Engineer: How does a nanobody grip a site where greasy side chains lie among acidic ones and backbone groups need hydrogen-bond partners? That is the problem posed by a Trm112 family protein from Candidatus Nitrosotalea sp. TS.

The target sequence, possibly a single domain: MEILACPIDKHFPLDIFEVLSKEDVISEGAIFCSKCSRFYPIIDEIPIMLPDELRDKNQEMEFLKKYKDKLPEKIVSKGTPWHL

The starting nanobody: EVQLVESGGGLVQAGGSLRLSCAASGRTISTYTMGWFRQAPGKERTFVARILAGDGDTYYADSVKGRFTISRDNAKNTVYLQMNSLKPEDTAIYYCAAIALSYDGKLRRYWGQGTQVTVSS

Here is the predicted structure of the unmutated complex.
Amino acid sequence: MEILACPIDKHFPLDIFEVLSKEDVISEGAIFCSKCSRFYPIIDEIPIMLPDELRDKNQEMEFLKKYKDKLPEKIVSKGTPWHL
Amino acid sequence: EVQLVESGGGLVQAGGSLRLSCAASGRTISTYTMGWFRQAPGKERTFVARILAGDGDTYYADSVKGRFTISRDNAKNTVYLQMNSLKPEDTAIYYCAAIALSYDGKLRRYWGQGTQVTVSS
């Protein structure tokens, strides 16, 4: 499936923010649902498109700290399920 | 996969205007984040403008704010870059780009072939 939809509310299209890429694959970045304000990190080329209860808060808080200057405030400071 | 074809480049005098087009095939552009990048002679490819798939918000490099406008026509499956008040420093190959989910589950950026813009003084 080439359509990327929010796993919570099925909203699409989603907004994609690249931080790093290798050979045109996004290796680090974020996906954002404008309907529910959830973000989903891309870590080591893997989009973590999971419900909140299956996500690793500690890993994602470290991700946000690492990339706070590269991602928009709607993700870093105001994003769901957590933010800095 | 998505295929992107740029057009509308050319030679223009400083202060002039050009409108670049990027026609997409294979997939509907309304589902992608689309953008324009440019590569000046001897330089790395740099960001120019982006239009988000969702709410359609636009983003611009500081060097082009107020002069360039990115827009999208979903019925024609085409993204545009309106370039006004052109300067010789805008001389570059302009590339259209899309970010899309590929079949292997990874997000990839796809590039067009590029269109040359030359701004003479």

Analyst: Every structure and binding effect here is a model's prediction, presumably reasonable but unmeasured. Numbering is sequential along each chain, with no antibody scheme. All mutations are in the binder, and each mutant is made from and compared with the reference, the best design so far.

Engineer: In CDR3, what happens with Tyr103 to Gly, Leu107 to Ala and Arg108 to Phe?

Analyst: Predicted binding is far weaker. In the reference, Leu107 nestles among target Ile16, Ile26, Ile31 and Ile42, Arg108 rests on target Val25, and Tyr103 grazes target Glu2. The mutant cannot be placed reliably. Alanine probably leaves the isoleucine cluster unfilled, though the other mutations may share the blame.

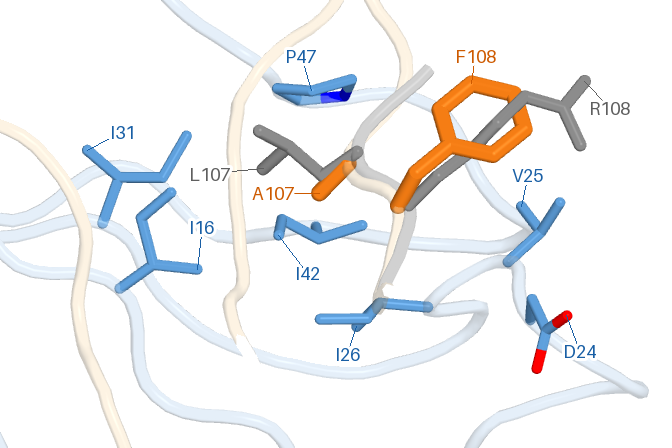
Leu107 to Ala and Arg108 to Phe, old side chains gray and new orange, with target residues including Ile16, Val25 and Ile26 in blue. In every panel, a dashed line is a polar contact in that particular model; the discussion ignores those that don't recur across predictions.

Engineer: And Asp55 to Lys, in CDR2?

Analyst: Predicted affinity is about unchanged, so the reference stays. Asp55 sits near the like charge of target Asp15. Lysine removes that repulsion but finds no lasting partner, which may be why reversing the charge gains nothing.

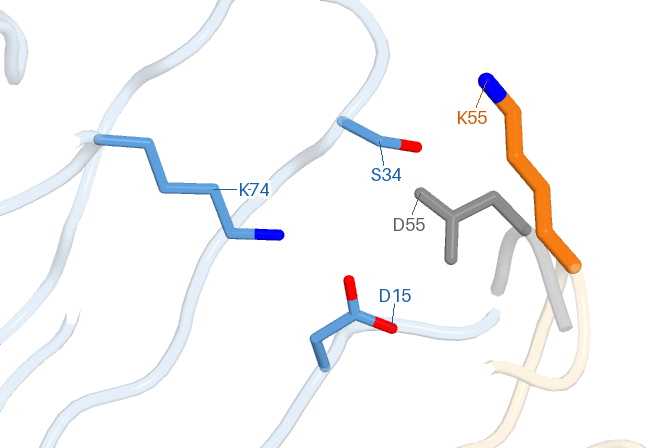
Asp55 to Lys, with target Asp15, Ser34 and Lys74.

Engineer: What about Tyr103 to His with Leu107 to Arg?

Analyst: That mutant is much less likely to bind, by the model. No dependable pose emerges to show new contacts. Tyr103 hardly engages the target, so I suspect the arginine, whose charge would be costly to bury among the isoleucines that surround Leu107.

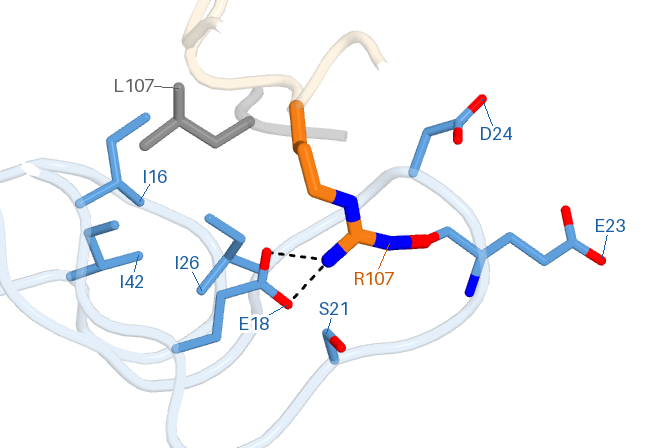
Leu107 to Arg, with target Ile16, Glu18, Ile26 and Ile42.

Engineer: Take Tyr59 to Trp in CDR2, with Leu101 to Arg and Lys106 to Ile in CDR3.

Analyst: The modelled interaction gets weaker. Arg101 keeps leucine's contact with target Leu4 and adds a salt bridge and backbone hydrogen bond to target Glu2. However, Ile106 retains only target Val25, giving up lysine's salt bridge to target Glu45, and Trp59 loses tyrosine's faint contact with target Phe17 and Lys74. The new ion pair apparently cannot cover the losses.

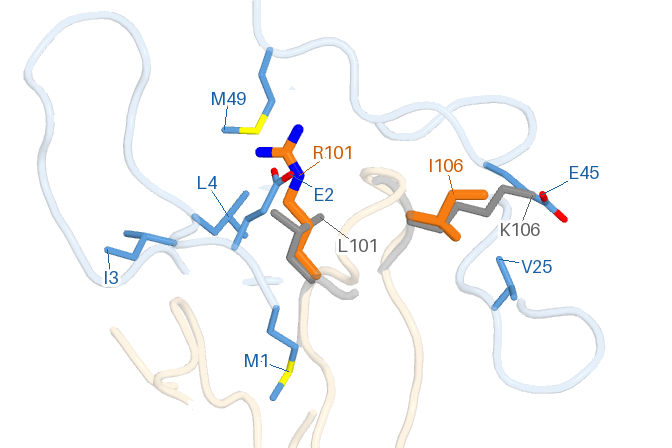
Leu101 to Arg and Lys106 to Ile, with target Glu2, Leu4, Val25 and Glu45.

Engineer: What does Arg109 to Lys do, further along CDR3?

Analyst: Predicted affinity increases, and this becomes the reference. Lysine preserves arginine's salt bridge to target Glu18 and backbone bond to target Asp24, but also lies against Glu18 and hydrogen-bonds to target Ser21. Elsewhere, Leu101 gains a backbone bond to target Glu2, and binder Tyr110 meets target Met1. The smaller charged group seems to fit this polar corner better.

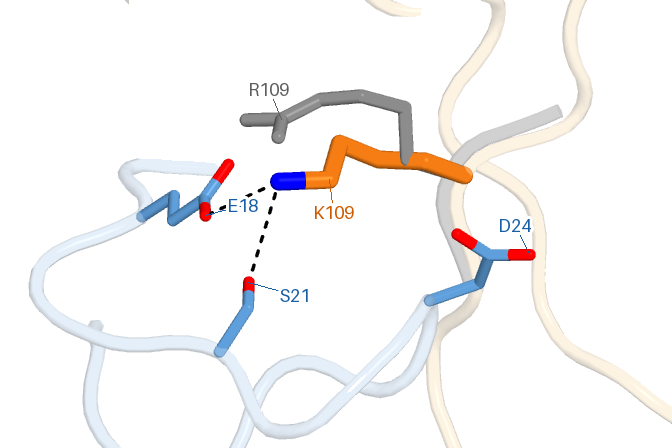
Arg109 to Lys, with target Glu18, Ser21 and Asp24.

Engineer: How about Thr31 to Ile in CDR1, plus Tyr59 to Trp and Arg108 to Leu?

Analyst: It is far inferior by the score. In the reference, Thr31 brushes target Pro13, Tyr59 now leans on target Phe17, and Arg108 covers target Val25. The mutant's pose is too uncertain to identify a cause, but making these positions more hydrophobic together does not help.

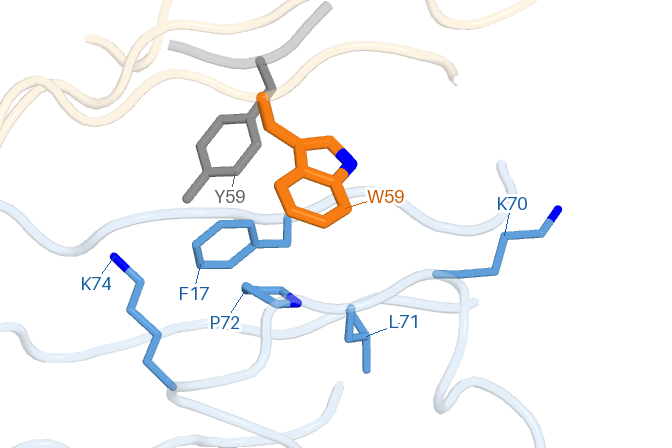
Tyr59 to Trp, with target Phe17, Pro72 and Lys74.

Engineer: And Tyr59 to Arg with Lys109 to His?

Analyst: Predicted affinity decreases sharply. Arg59 loses tyrosine's contact with target Phe17, and binder Asp57 loses its salt bridge to target Lys74. His109 hydrogen-bonds to target Glu18 and Asp24, but lacks lysine's salt bridge and its bond to target Ser21. Being mostly neutral, histidine is plausibly a poor substitute beside these acids.

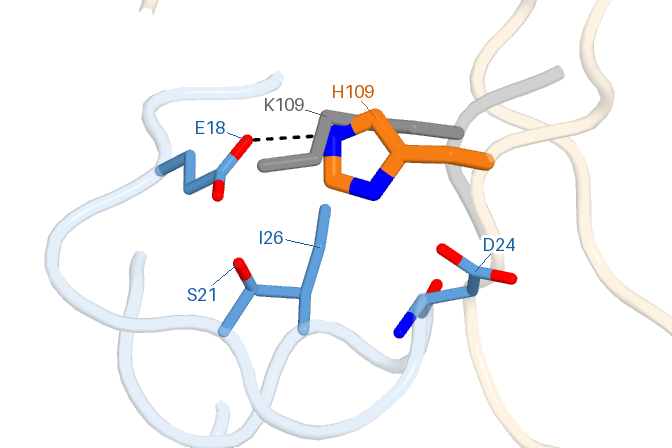
Lys109 to His, with target Glu18, Ser21, Asp24 and Ile26.

Engineer: What follows from Tyr59 to Phe, Lys106 to Thr and Lys109 to Phe?

Analyst: Predicted binding is weaker. Phe59 still meets target Phe17, Thr106 still meets target Val25, and Phe109 spreads over target Glu18, Ser21 and Ile26. The lysines' salt bridges to target Glu45 and Glu18 are gone, suggesting that packing does not replace charge pairing here.

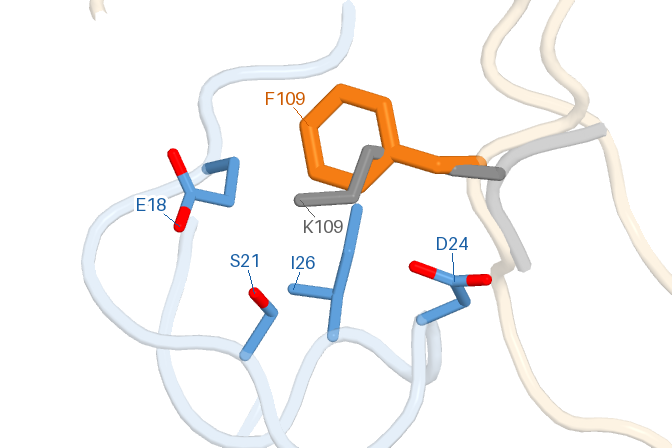
Lys109 to Phe, with target Glu18, Ser21, Asp24 and Ile26.

Engineer: Consider Asp57 to Asn in CDR2, with Ser102 to Gly and Leu107 to Phe in CDR3.

Analyst: By the model, it is less likely to bind. Phe107 keeps the isoleucine cluster and also reaches target Leu4 and Pro47. Yet Asn57 forfeits the salt bridge to target Lys74, Leu101 and Gly102 lose touch with target Glu2, and binder Tyr32 leaves target Met1. Wider packing in one place may not offset loosening elsewhere.

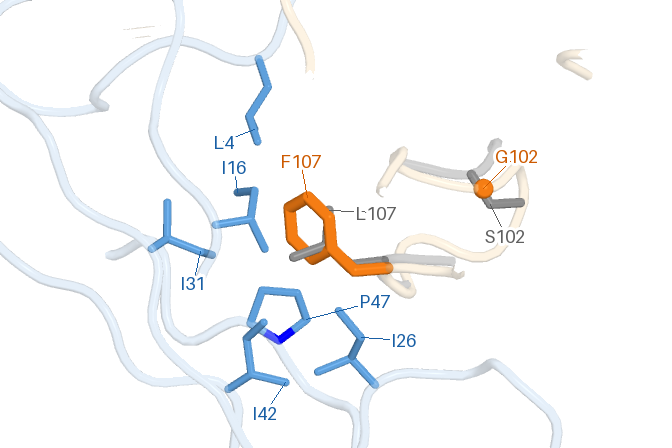
Leu107 to Phe and Ser102 to Gly, with target Leu4, Ile26, Ile42 and Pro47.

Engineer: What about Leu101 to Gly alone?

Analyst: The modelled interaction holds about level, and leucine stays. Glycine gives up packing against target Glu2 and Leu4 but keeps the backbone bond to Glu2. Binder Tyr32 gains contact with target Ile3, and binder Thr33 bonds to the backbone of target Ile16. Either the leucine side chain contributes little or these gains compensate.

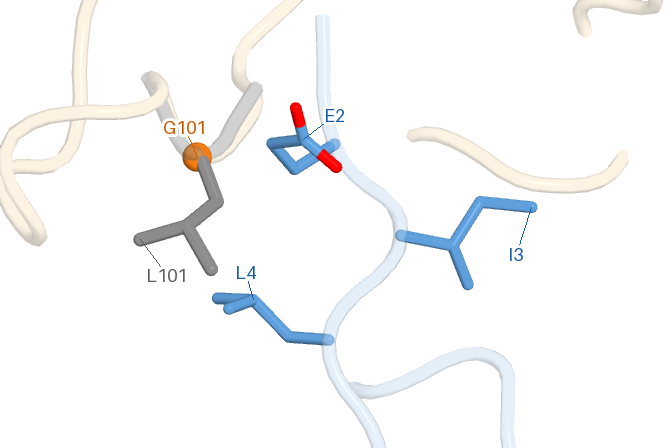
Leu101 to Gly, with target Glu2, Ile3 and Leu4.

Engineer: And Asp57 to Phe with Lys109 to Val?

Analyst: This mutant is far less likely to bind, by the model. Its placement is unreliable, but neither new side chain could make the old salt bridges, to target Lys74 and Glu18 respectively. Their loss is a reasonable explanation, though I cannot separate the two.

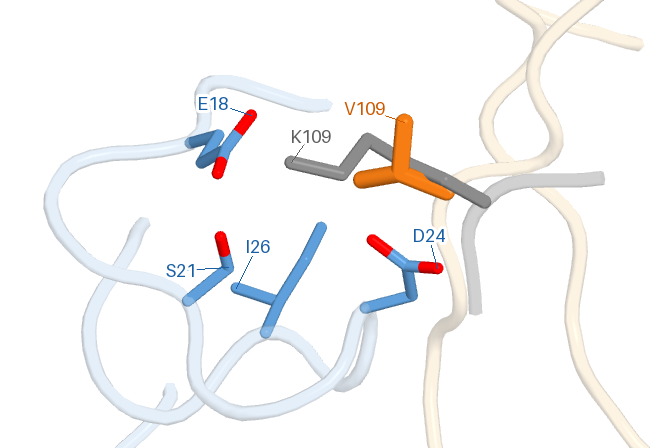
Lys109 to Val, with target Glu18, Ser21, Asp24 and Ile26.

Engineer: Take Thr33 to Asp in CDR1, with Leu52 to Asn and Asp55 to Ser in CDR2.

Analyst: Predicted binding is stronger, and all three enter the reference. Thr33 only skims the target, whereas Asp33 lies against target Ile16 and hydrogen-bonds to its backbone. Ser55 replaces repulsion from target Asp15 with backbone and side-chain hydrogen bonds to it. Asn52 keeps leucine's contact with Asp15 but loses target Phe17. The added bonds to this strand seem to outweigh putting Asp33 near that same acid, though no mutation can take sole credit.

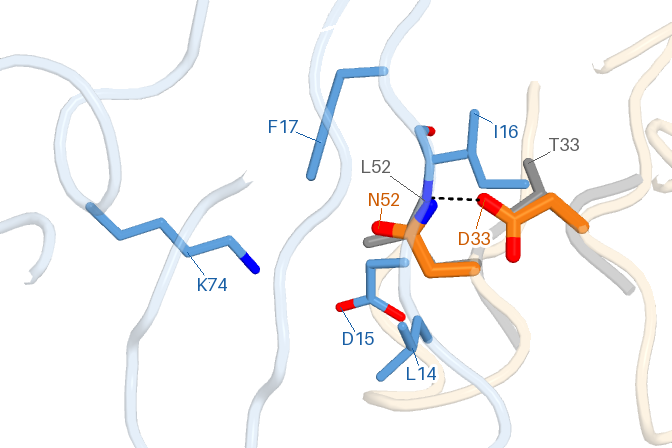
Leu52 to Asn and Thr33 to Asp, with target Asp15, Ile16 and Phe17.

Engineer: What does Thr28 to Ser do, in CDR1?

Analyst: Predicted affinity hardly moves, and threonine stays. Neither residue has a lasting contact with the target, so the lost methyl group probably matters little.

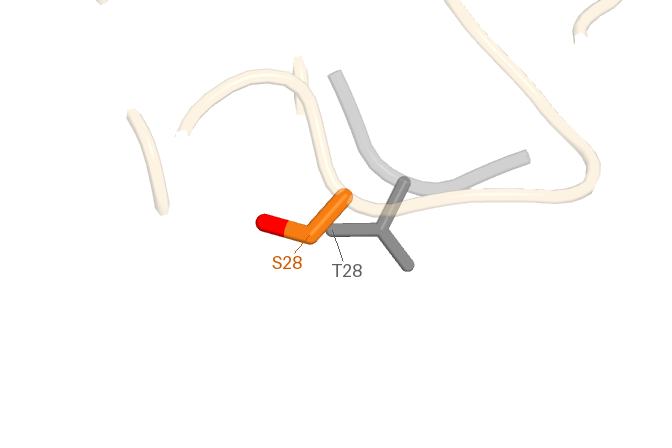
Thr28 to Ser, with no target residue near enough to draw.

Engineer: How about Ala100 to Ile and Tyr103 to Lys, in CDR3?

Analyst: The pair is superior by the score and joins the reference. Ile100 just reaches target Met1, where alanine has no regular partner, and Lys103 only grazes target Glu2, as tyrosine does. A positive charge may suit the acidic surroundings, but these marginal contacts do not explain the gain.

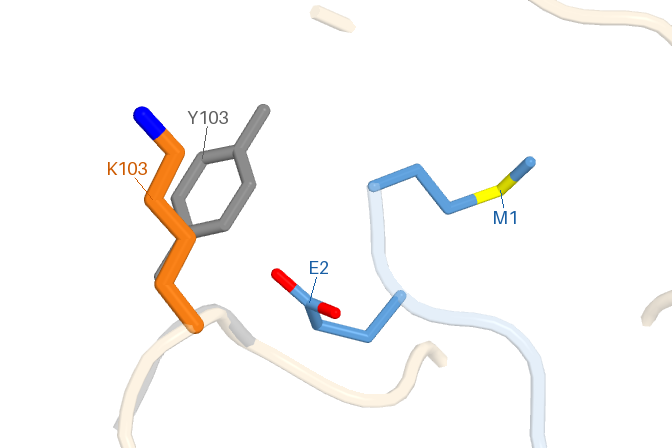
Tyr103 to Lys, with target Met1 and Glu2.

Engineer: And Tyr32 to Leu, Ser55 to Asn and Ile99 to Met, one in each CDR?

Analyst: The modelled interaction gets much weaker. Met99 covers target Ile16 and Ile26 as isoleucine does, and Leu32 loses only a light touch on target Met1. Asn55 still hydrogen-bonds to target Asp15, but its backbone and that of binder Gly54 no longer do. Asn52 also loses a bond to the backbone of target Ile16, present in the current reference. Disturbance of this CDR2 network is a plausible cause.

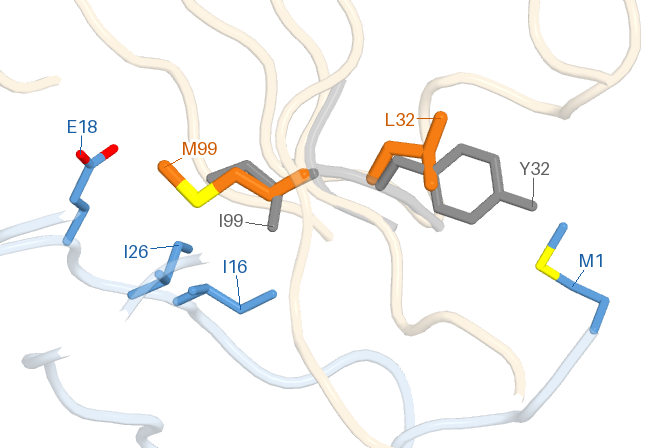
Ile99 to Met and Tyr32 to Leu, with target Met1, Ile16, Glu18 and Ile26.

Engineer: What happens with Ser55 to Glu and Leu107 to Phe?

Analyst: Predicted affinity decreases greatly. Glu55 abandons serine's bonds to target Asp15 and merely brushes target Ser34, while Asn52 again loses its bond to the target backbone. Phe107 extends leucine's contacts to target Ile42 and Pro47. An acid returning beside Asp15 is a likely problem, although the bulkier ring may also cost something.

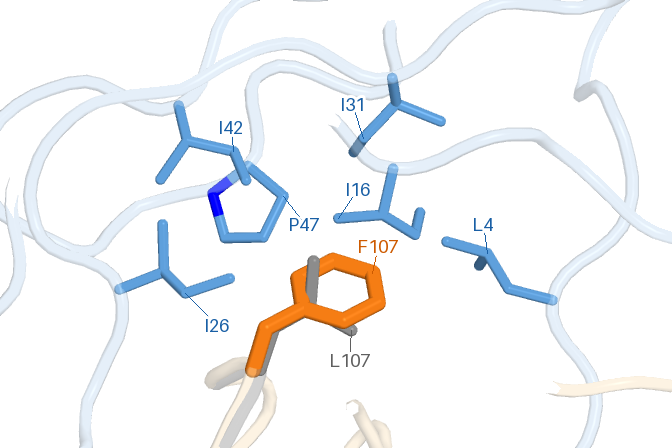
Leu107 to Phe, with target Leu4, Ile16, Ile26, Ile31, Ile42 and Pro47.

Engineer: What about Asn52 to Ile alone?

Analyst: Predicted binding is far weaker. Both residues lie against target Asp15 and Phe17, but isoleucine cannot make asparagine's hydrogen bond to the backbone of target Ile16. Even the disappearance of binder Asp33's repulsion with Asp15 brings no rescue. This isolates position 52 and suggests that its polar bond matters greatly in this reference.

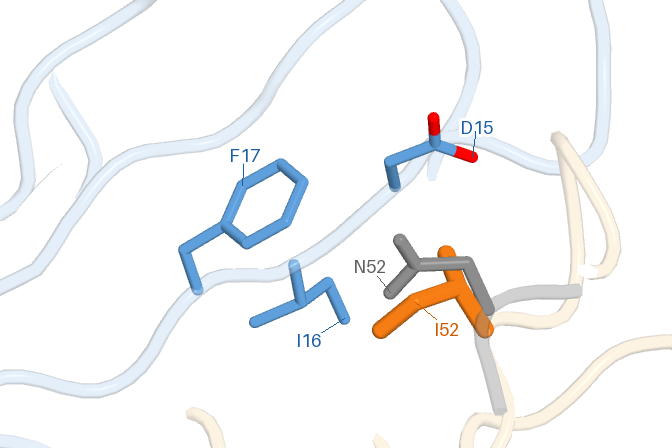
Asn52 to Ile, with target Asp15, Ile16 and Phe17.

Engineer: And Asp33 to Tyr with Tyr59 to Phe?

Analyst: By the score, it is far inferior. Tyr33 loses aspartate's bond to the target backbone and only skims target Ile16 and Glu18, while Phe59 leaves target Phe17. Asn52 and Ile99 lose their hold on target Ile16, Leu107 loses target Leu4, and Asp57 approaches the like charge of target Asp15. Since Phe59 keeps its contact in an earlier mutant, I suspect the large ring at 33 pushes the surfaces apart.

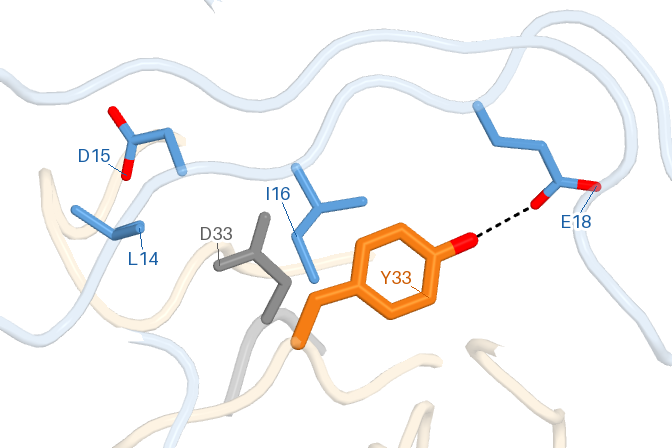
Asp33 to Tyr, with target Leu14, Asp15, Ile16 and Glu18.

Engineer: Which design is best overall?

Analyst: The one carrying Thr33 to Asp, Leu52 to Asn, Asp55 to Ser, Ala100 to Ile, Tyr103 to Lys and Arg109 to Lys. Its predicted binding is far stronger than the starting nanobody's, and its interface is modelled with confidence.

Its sequence: EVQLVESGGGLVQAGGSLRLSCAASGRTISTYDMGWFRQAPGKERTFVARINAGSGDTYYADSVKGRFTISRDNAKNTVYLQMNSLKPEDTAIYYCAAIILSKDGKLRKYWGQGTQVTVSS

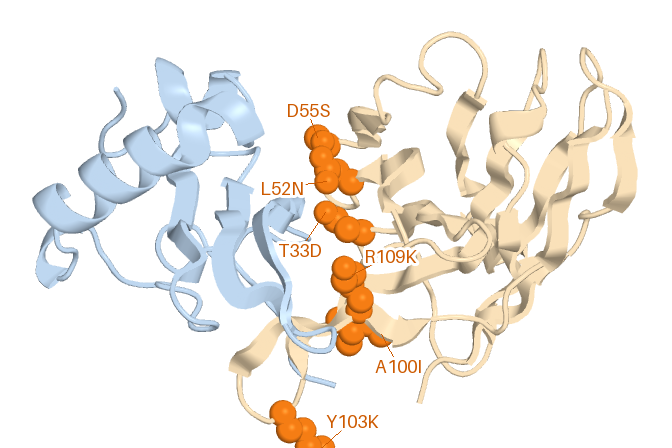
The whole final complex, target pale blue and binder pale orange, with side chains that differ from the start as orange spheres.

Engineer: So what does this target want from a binder?

Analyst: The predictions favor an aliphatic center with matched charges around it. Binder Leu107 and Ile99 cover the target's isoleucine cluster, while the CDR3 backbone bonds to target Asp24 and Ile26. Around them, Lys109 pairs with target Glu18, Lys106 with target Glu45, and Asp57 with target Lys74, with lysine preferred to arginine at 109. Along the target strand, they favor small polar side chains: Asp33 and Asn52 bond to the backbone of target Ile16, while Ser55 and the Gly54 backbone hold target Asp15. Binder positions 28 and 101 tolerate the substitutions tried.

The clearest thing to avoid, by the model, is trading Asn52 for hydrophobic isoleucine. Less directly, since the evidence comes from combined mutations, the predictions also disfavor replacing Leu107, removing the salt bridges, putting a ring at 33, or enlarging Ser55.